Target, sulfurtransferase complex subunit TusD: MKIGVMVLEGPYQHQAADSAYHFVKAALARGHEITGIFLFTDGVNLANRFISPPGERNLSEMYDELAGQGIDVVACTACAKFRGMKRDLAAANIRLSGLGSLAEMLQNSDRFVTFGD

Starting minibinder, 63 residues: AAPPITEEELREIIRRALSGQRVLKVEGLEVFVVKRPNGRLFVRVPRRATREQIEKLIELEEP

Here is the predicted structure of the unmutated complex.
């Protein structure tokens, strides 16, 4: 099955980033395809590699690892502008792109699963 | 070229995509589901889901 994922909340706010990560790992382990992960609104901050609190796992590294495995991980450009999130801050494998990437993920997915509010 | 879509416009697109959502119970987890006319399924997962419930959602693919 082809599955798209959206994350609406930033790192360390609530469980959305952790839940989405485990969902993706579990889906891949079951032989499903992840068409992409779209980081929307506050979720764009998951792309910021400098959000790395001591004593915590760096969530941007977790999402960058998924991108390095071939999953299209996209941080919304418009949302990033509202939050000062820029290419220079973003993890190497995470793309900054807009609604066109979301539309493509929606078109290519049998299911689209959203984490957060 | 078209102007960039604002964050509010993107939130509205998501809100419309989830319009008419139904609650489906999967192993004690209430998820919000919209079945699109093209047969595609949109699912919203509540904040307080266990990892086991999330895994069961993958296995229980019917709305």

The site on TusD includes a strand from Arg111 to Phe115, helical surfaces spanning Gln15 to Arg30 and Leu99 to Gln107, and nearby loops. Structures and outcomes here are all computed, so each verdict reflects a predicted interface and no laboratory measurement. The starting binder cannot be placed reliably on the target. Each candidate makes its substitutions in the best design so far.

## Candidate 1

Does Ile13Thr make this a better binder?

Result: No, predicted binding is no different. A small polar side chain replaces a hydrophobic one in the binder's first helix, but neither version docks convincingly, leaving no contacts to compare. The starting design stays.

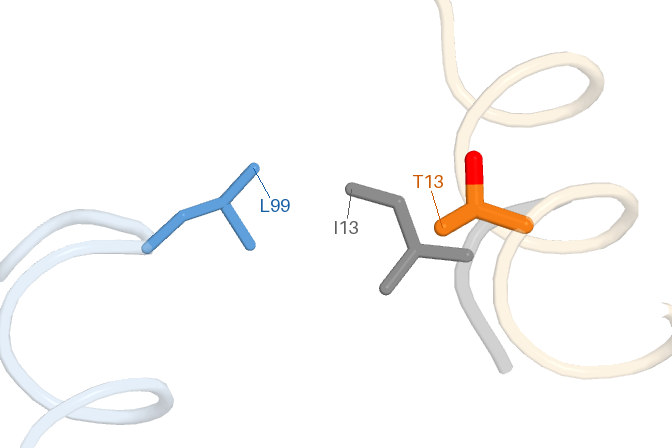
Ile13Thr near target Leu99, with the old side chain gray, the new one orange and the target residue blue. In every panel, a dashed line is a polar contact in that particular model; the text goes by what most predictions agree on, which may be fewer bonds.

## Candidate 2

Do Ile13Val, Arg44Gln and Ile58Leu improve binding, or are they a liability?

Result: Neither; they are predicted to be neutral. Two conservative helix substitutions and a charge removed from the third strand still leave the binder's placement uncertain. None is kept.

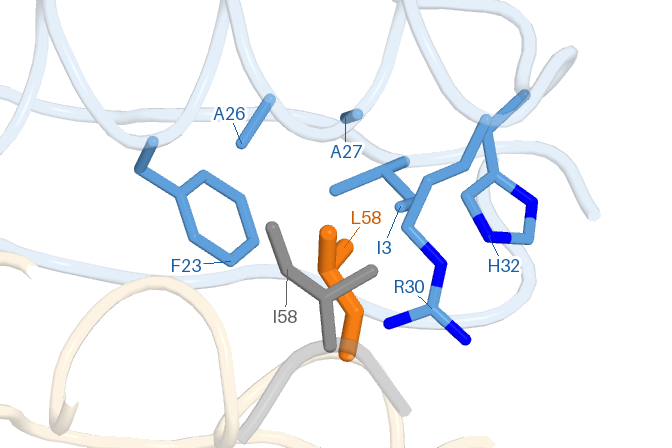
Ile58Leu with target Phe23, Ala26, Ala27 and Arg30.

## Candidate 3

Is binding gained or reduced with Arg40Gln?

Result: Predicted binding is gained, making this the best design so far. The binder now has a defined position, with Gln40 in its third strand hydrogen bonding to the backbone of target Leu106 and Ser109. A shorter, neutral amide probably suits this stretch of backbone better than arginine does.

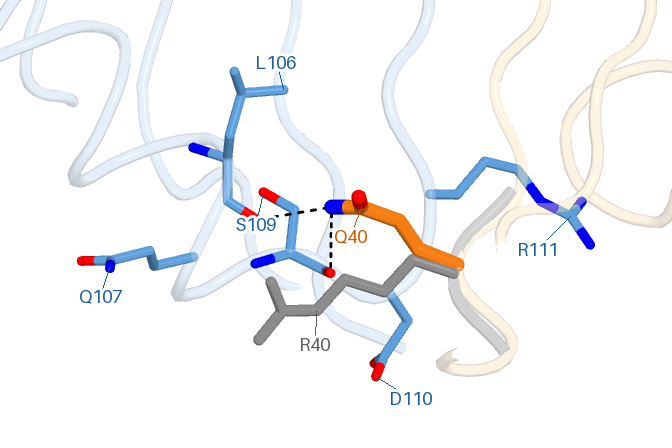
Arg40Gln with target Leu106, Ser109 and Arg111.

## Candidate 4

What happens to binding with Pro3Asn, Arg47Lys and Leu57Trp?

Result: Modelled binding gets much weaker, and the set is dropped. Previously, binder Pro3 made a backbone hydrogen bond to target Gln107, binder Arg47 formed salt bridges with target Glu9 and Asp117, and binder Leu57 rested against target Phe23. No reliable placement remains. Tryptophan may crowd the interface, but its effect is not isolated.

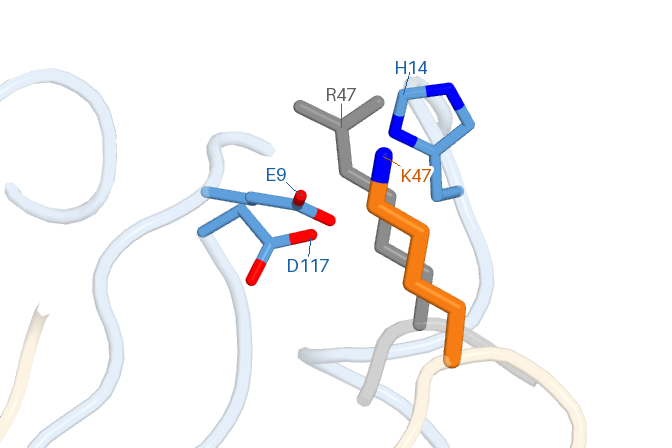
Arg47Lys with target Glu9, His14 and Asp117.

## Candidate 5

Do Lys25Thr, Gln40Arg and Ala49Leu leave affinity intact?

Result: No, predicted affinity drops sharply, and none is kept. Binder Lys25 had no lasting contact, while Ala49 made a backbone hydrogen bond to target Gln15. Docking is now uncertain. Undoing the helpful glutamine at binder position 40 is a likely cause, though the other substitutions may contribute.

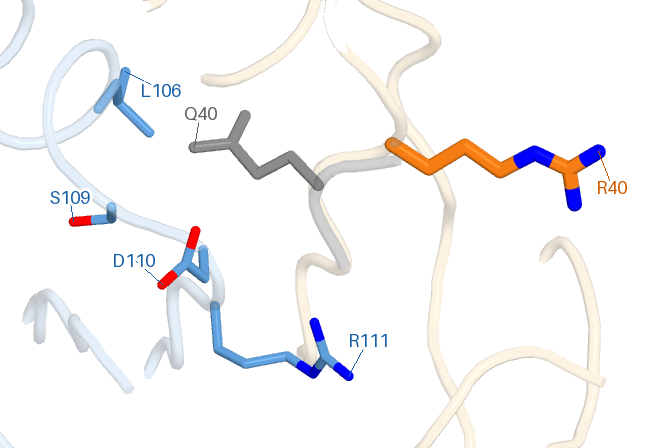
Gln40Arg with target Leu106, Ser109, Asp110 and Arg111.

## Candidate 6

Does Ile58Trp make this a better binder?

Result: No, it is predicted to be a worse one, so isoleucine stays. From the binder's second helix, Ile58 nestles among target Phe23, Ala26, Ala27, Arg30 and His32. With tryptophan the binder has no settled position, suggesting that the large ring does not fit this pocket.

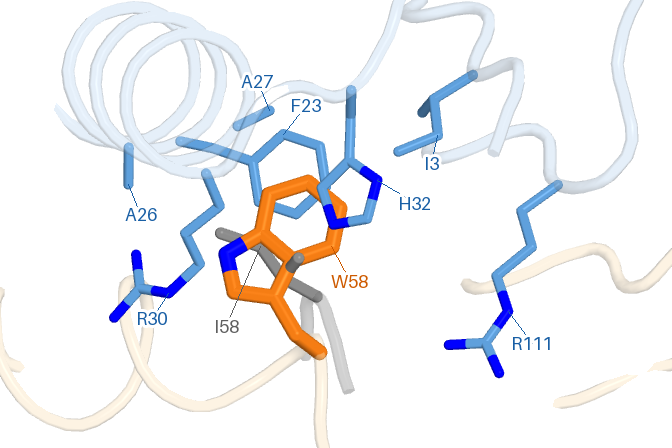
Ile58Trp with target Phe23, Ala26, Ala27, Arg30 and His32.

## Candidate 7

Does Val43Ile improve binding, or is it a liability?

Result: Neither; it is neutral in the prediction and is not adopted here. Both residues touch target Val113 and pair their backbone with target Phe112 and Thr114. Such strand pairing uses main-chain atoms, which may be why an extra methyl group matters little.

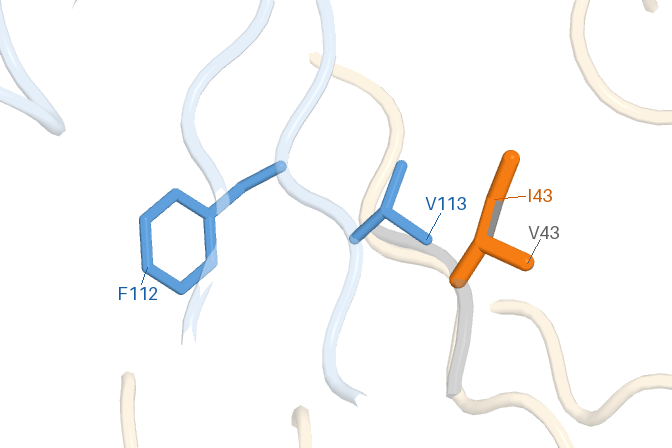
Val43Ile with target Phe112 and Val113.

## Candidate 8

Is binding gained or reduced with Leu10Tyr, Ala49Glu and Ile58Ala?

Result: Computed binding is greatly reduced, and the set is discarded. Binder Leu10 had lain against target Leu99, Leu102, Ala103 and Leu106, a hydrophobic patch that may suit tyrosine poorly. In the binder, Glu49 also adds charge to a contacting loop, and Ala58 probably underfills its pocket. With no dependable docking left, these explanations cannot be separated.

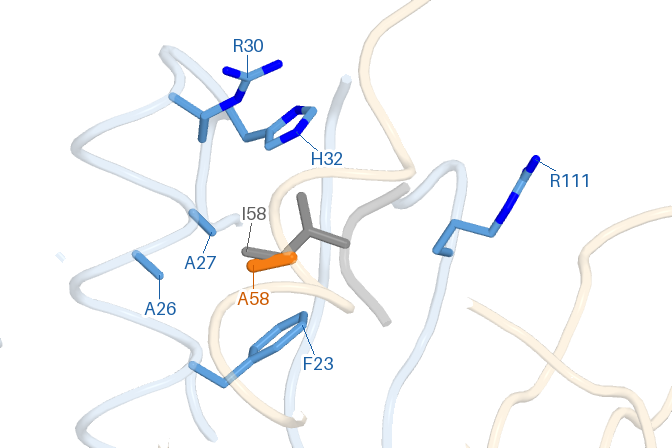
Ile58Ala with target Phe23, Ala26, Ala27, Arg30 and His32.

## Candidate 9

What happens to binding with Arg47Ala?

Result: Very little; predicted binding is roughly unchanged, and arginine stays. This binder loop residue gives up salt bridges to target Glu9 and Asp117, but alanine still touches target His14 and gains a main-chain hydrogen bond with target Gln15. The salt bridges appear dispensable, or the new bond compensates.

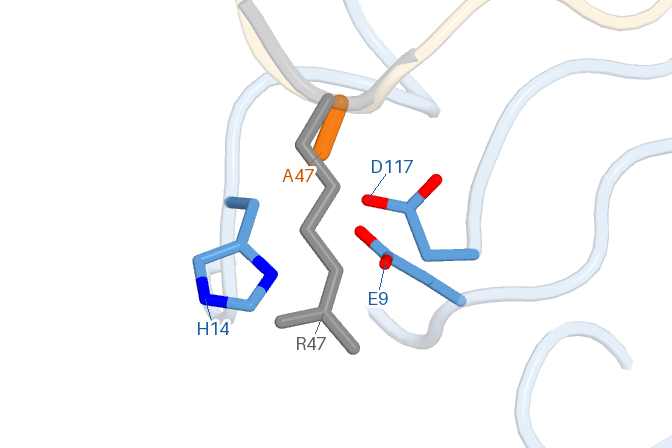
Arg47Ala with target Glu9, His14 and Asp117.

## Candidate 10

Does Val45Phe leave affinity intact?

Result: No, expected affinity falls steeply, so valine stays. In the binder's third strand, Val45 pairs its backbone with target Thr114 and sits against target Phe115. Phenylalanine leaves no convincing complex, perhaps because its ring pushes the paired strands apart.

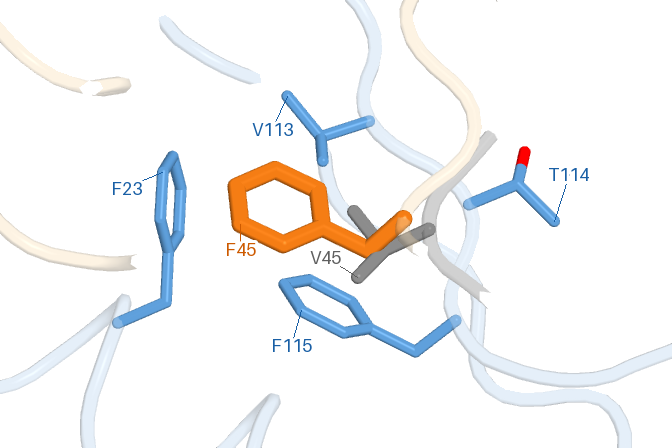
Val45Phe with target Phe23, Val113, Thr114 and Phe115.

## Candidate 11

Does Pro4Gln make this a better binder?

Result: No, modelled binding is about the same, and proline stays. In this binder loop, glutamine leans on target Gln107, which proline only grazed. Meanwhile binder Arg48 gains contact with target Gln15 and binder Ile5 leaves target Leu106, changes that may cancel out.

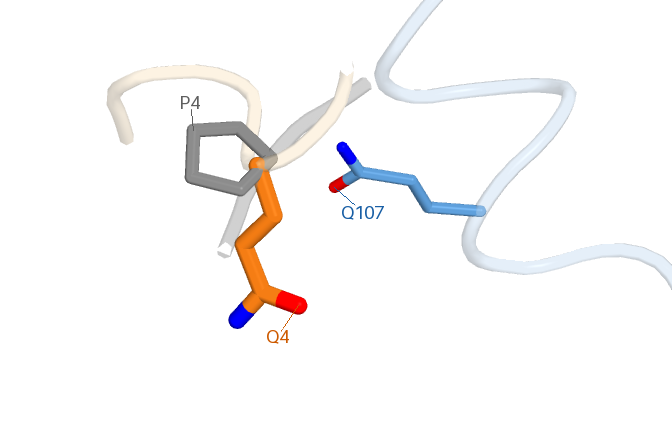
Pro4Gln with target Gln107.

## Candidate 12

Do Ile14Leu, Ala17Leu and Leu18Phe improve binding, or are they a liability?

Result: They greatly improve predicted binding, giving a new best design so far. All lie in the binder's first helix. Position 14 moves from target Leu102 to target Met6, Leu8 and Phe40. Position 17, previously without a stable partner, reaches target Leu106, and position 18 exchanges target Leu8 for Thr114. Fuller hydrophobic packing is a plausible reason, though no single substitution can take the credit.

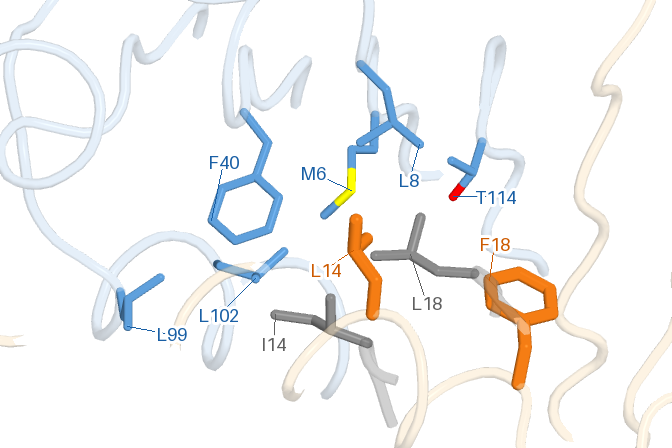
Ile14Leu and Leu18Phe with target Met6, Leu8, Phe40, Leu102 and Thr114.

## Candidate 13

Is binding gained or reduced with Asn38Pro, Val43Ile and Arg48Gly?

Result: Computed binding is gained, and all three carry forward. Binder position 38 has no consistent target contact either way, Ile43 preserves the strand pairing, and Gly48 only brushes target Gln15, which arginine had hydrogen bonded. Elsewhere, binder Ile5 gains contacts with target Leu106 and Gln107, while binder Glu7 loses a salt bridge to target Arg83. Since Val43Ile alone was neutral earlier, proline and glycine may help by reshaping their loops.

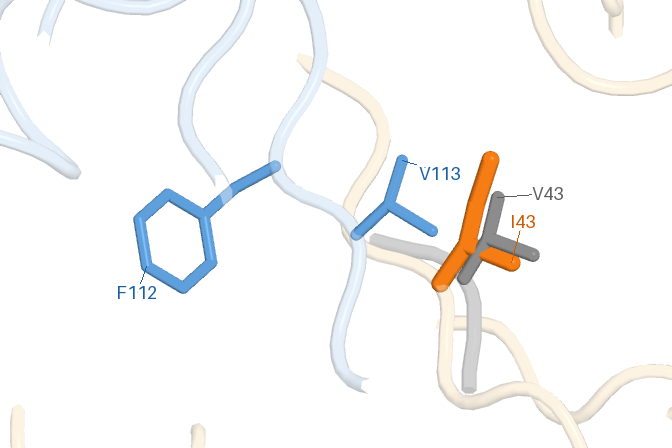
Val43Ile with target Phe112 and Val113.

## Candidate 14

What happens to binding with Pro37Ser?

Result: Predicted binding improves, and serine is kept. Neither residue, in the binder's second strand, steadily touches the target, so the contacts do not explain the gain.

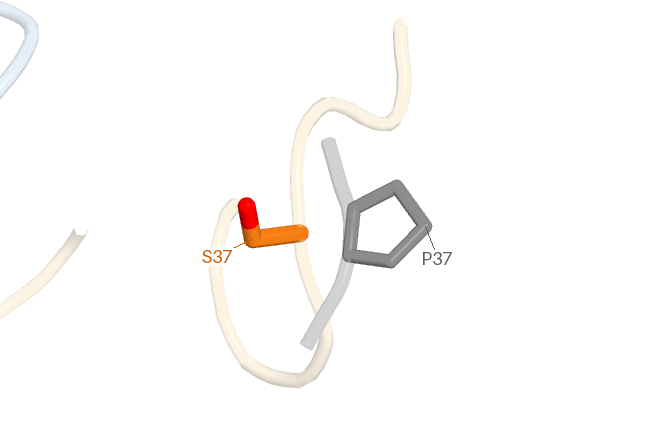
Pro37Ser, with no target residue near enough to draw.

## Candidate 15

Does Arg44His leave affinity intact?

Result: Yes, predicted affinity is about the same, and arginine stays. From the binder's third strand, it lies against target Thr114 and forms a salt bridge with target Asp117. Histidine instead hydrogen bonds to both and to the backbone of target Gly116, apparently an even trade.

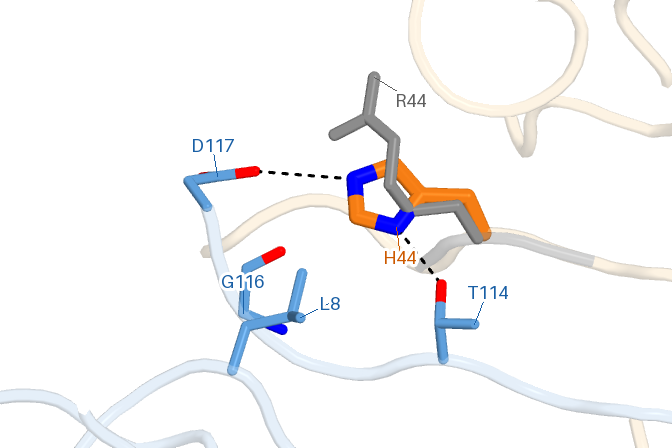
Arg44His with target Thr114, Gly116 and Asp117.

## Candidate 16

Do Leu10Arg, Phe18Gly and Gln40Leu make this a better binder?

Result: No, it is predicted to be far worse, and none is kept. The binder shifts, its position 10 leaving target Leu99 and Leu102 for target Phe40 and Thr41. Binder Gly18 loses the contact that phenylalanine now makes with target Leu8. Binder Leu40 touches target Ser109 and Arg111 but cannot supply glutamine's side-chain hydrogen bonds. Lost packing and lost polar contacts may both contribute.

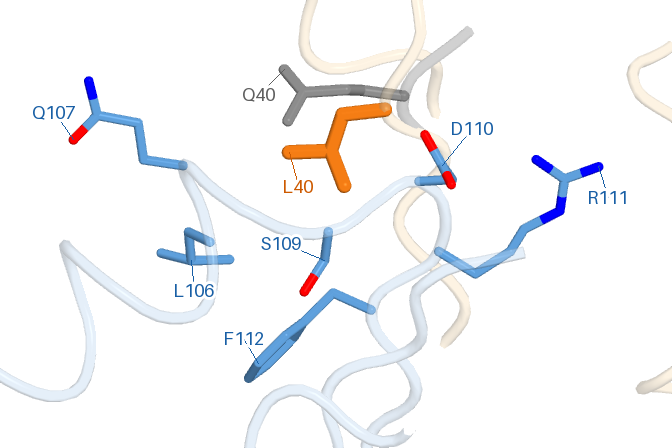
Gln40Leu with target Leu106, Gln107, Ser109 and Arg111.

## Candidate 17

Do Arg44Glu, Ala49Glu and Glu61Tyr improve binding, or are they a liability?

Result: They are a large predicted liability and are dropped. The binder no longer docks reliably. Its Glu44 would put a negative charge where arginine paired with target Asp117, so repulsion is plausible. However, binder position 49 also gains charge near target Gln15, and position 61, which only skimmed target Arg111, gains bulk.

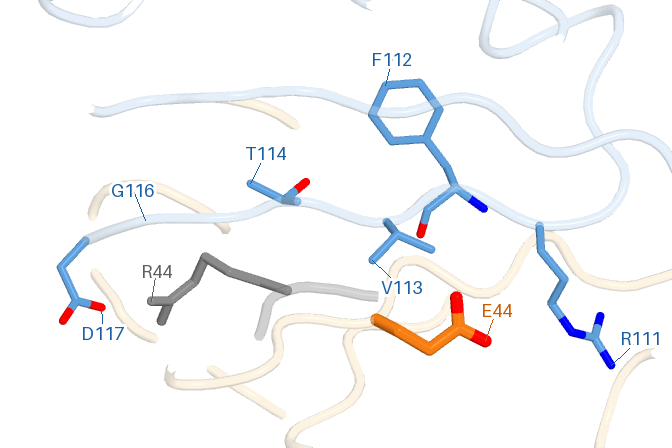
Arg44Glu with target Thr114, Gly116 and Asp117.

## The resulting design

The best design overall is candidate 14: AAPPITEEELREILRRLFSGQRVLKVEGLEVFVVKRSPGQLFIRVPRGATREQIEKLIELEEP

It carries Ile14Leu, Ala17Leu, Leu18Phe, Pro37Ser, Asn38Pro, Arg40Gln, Val43Ile and Arg48Gly. Its interface is modelled with confidence, and its predicted binding is far better than the starting design's.

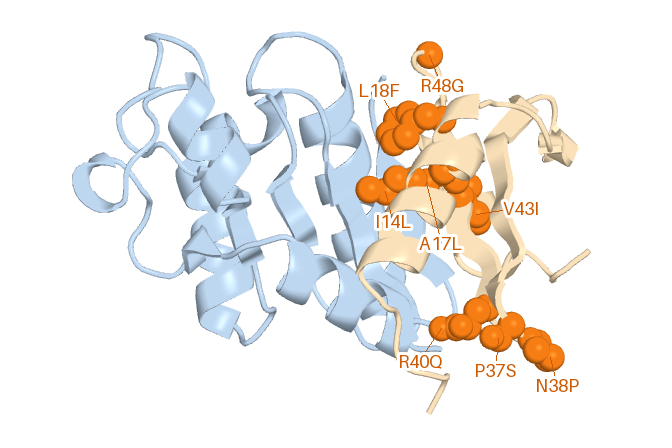
The final complex, with the target pale blue, the binder pale orange and side chains that differ from the start as orange spheres.

## What does TusD want from a binder?

The predictions favor a binder strand, through positions 41, 43 and 45, that pairs with the target backbone at Asp110, Phe112 and Thr114. Along that binder strand they favor glutamine at 40 for hydrogen bonding, valine or isoleucine at 43, and compact valine at 45. Arginine or histidine at 44 can engage target Asp117, while the salt bridges from binder position 47 appear optional.

In the binder's helices they favor well-fitted hydrophobic side chains. Leu10 meets target Leu99 and Leu102, and binder Ile54 and Ile58 meet target Phe23. Binder Leu14, Leu17 and Phe18 are favored as a group, although only Phe18 keeps a clear contact in the final complex. Binder Arg51 and Glu55 add salt bridges to target Asp18 and Arg30, but their importance is untested.

The predictions disfavor phenylalanine at binder position 45 and tryptophan at 58. Less certainly, because the substitutions came in groups, they also disfavor acidic residues at 44 and 49, polar or charged residues at 10, and very small side chains at 18 or 58.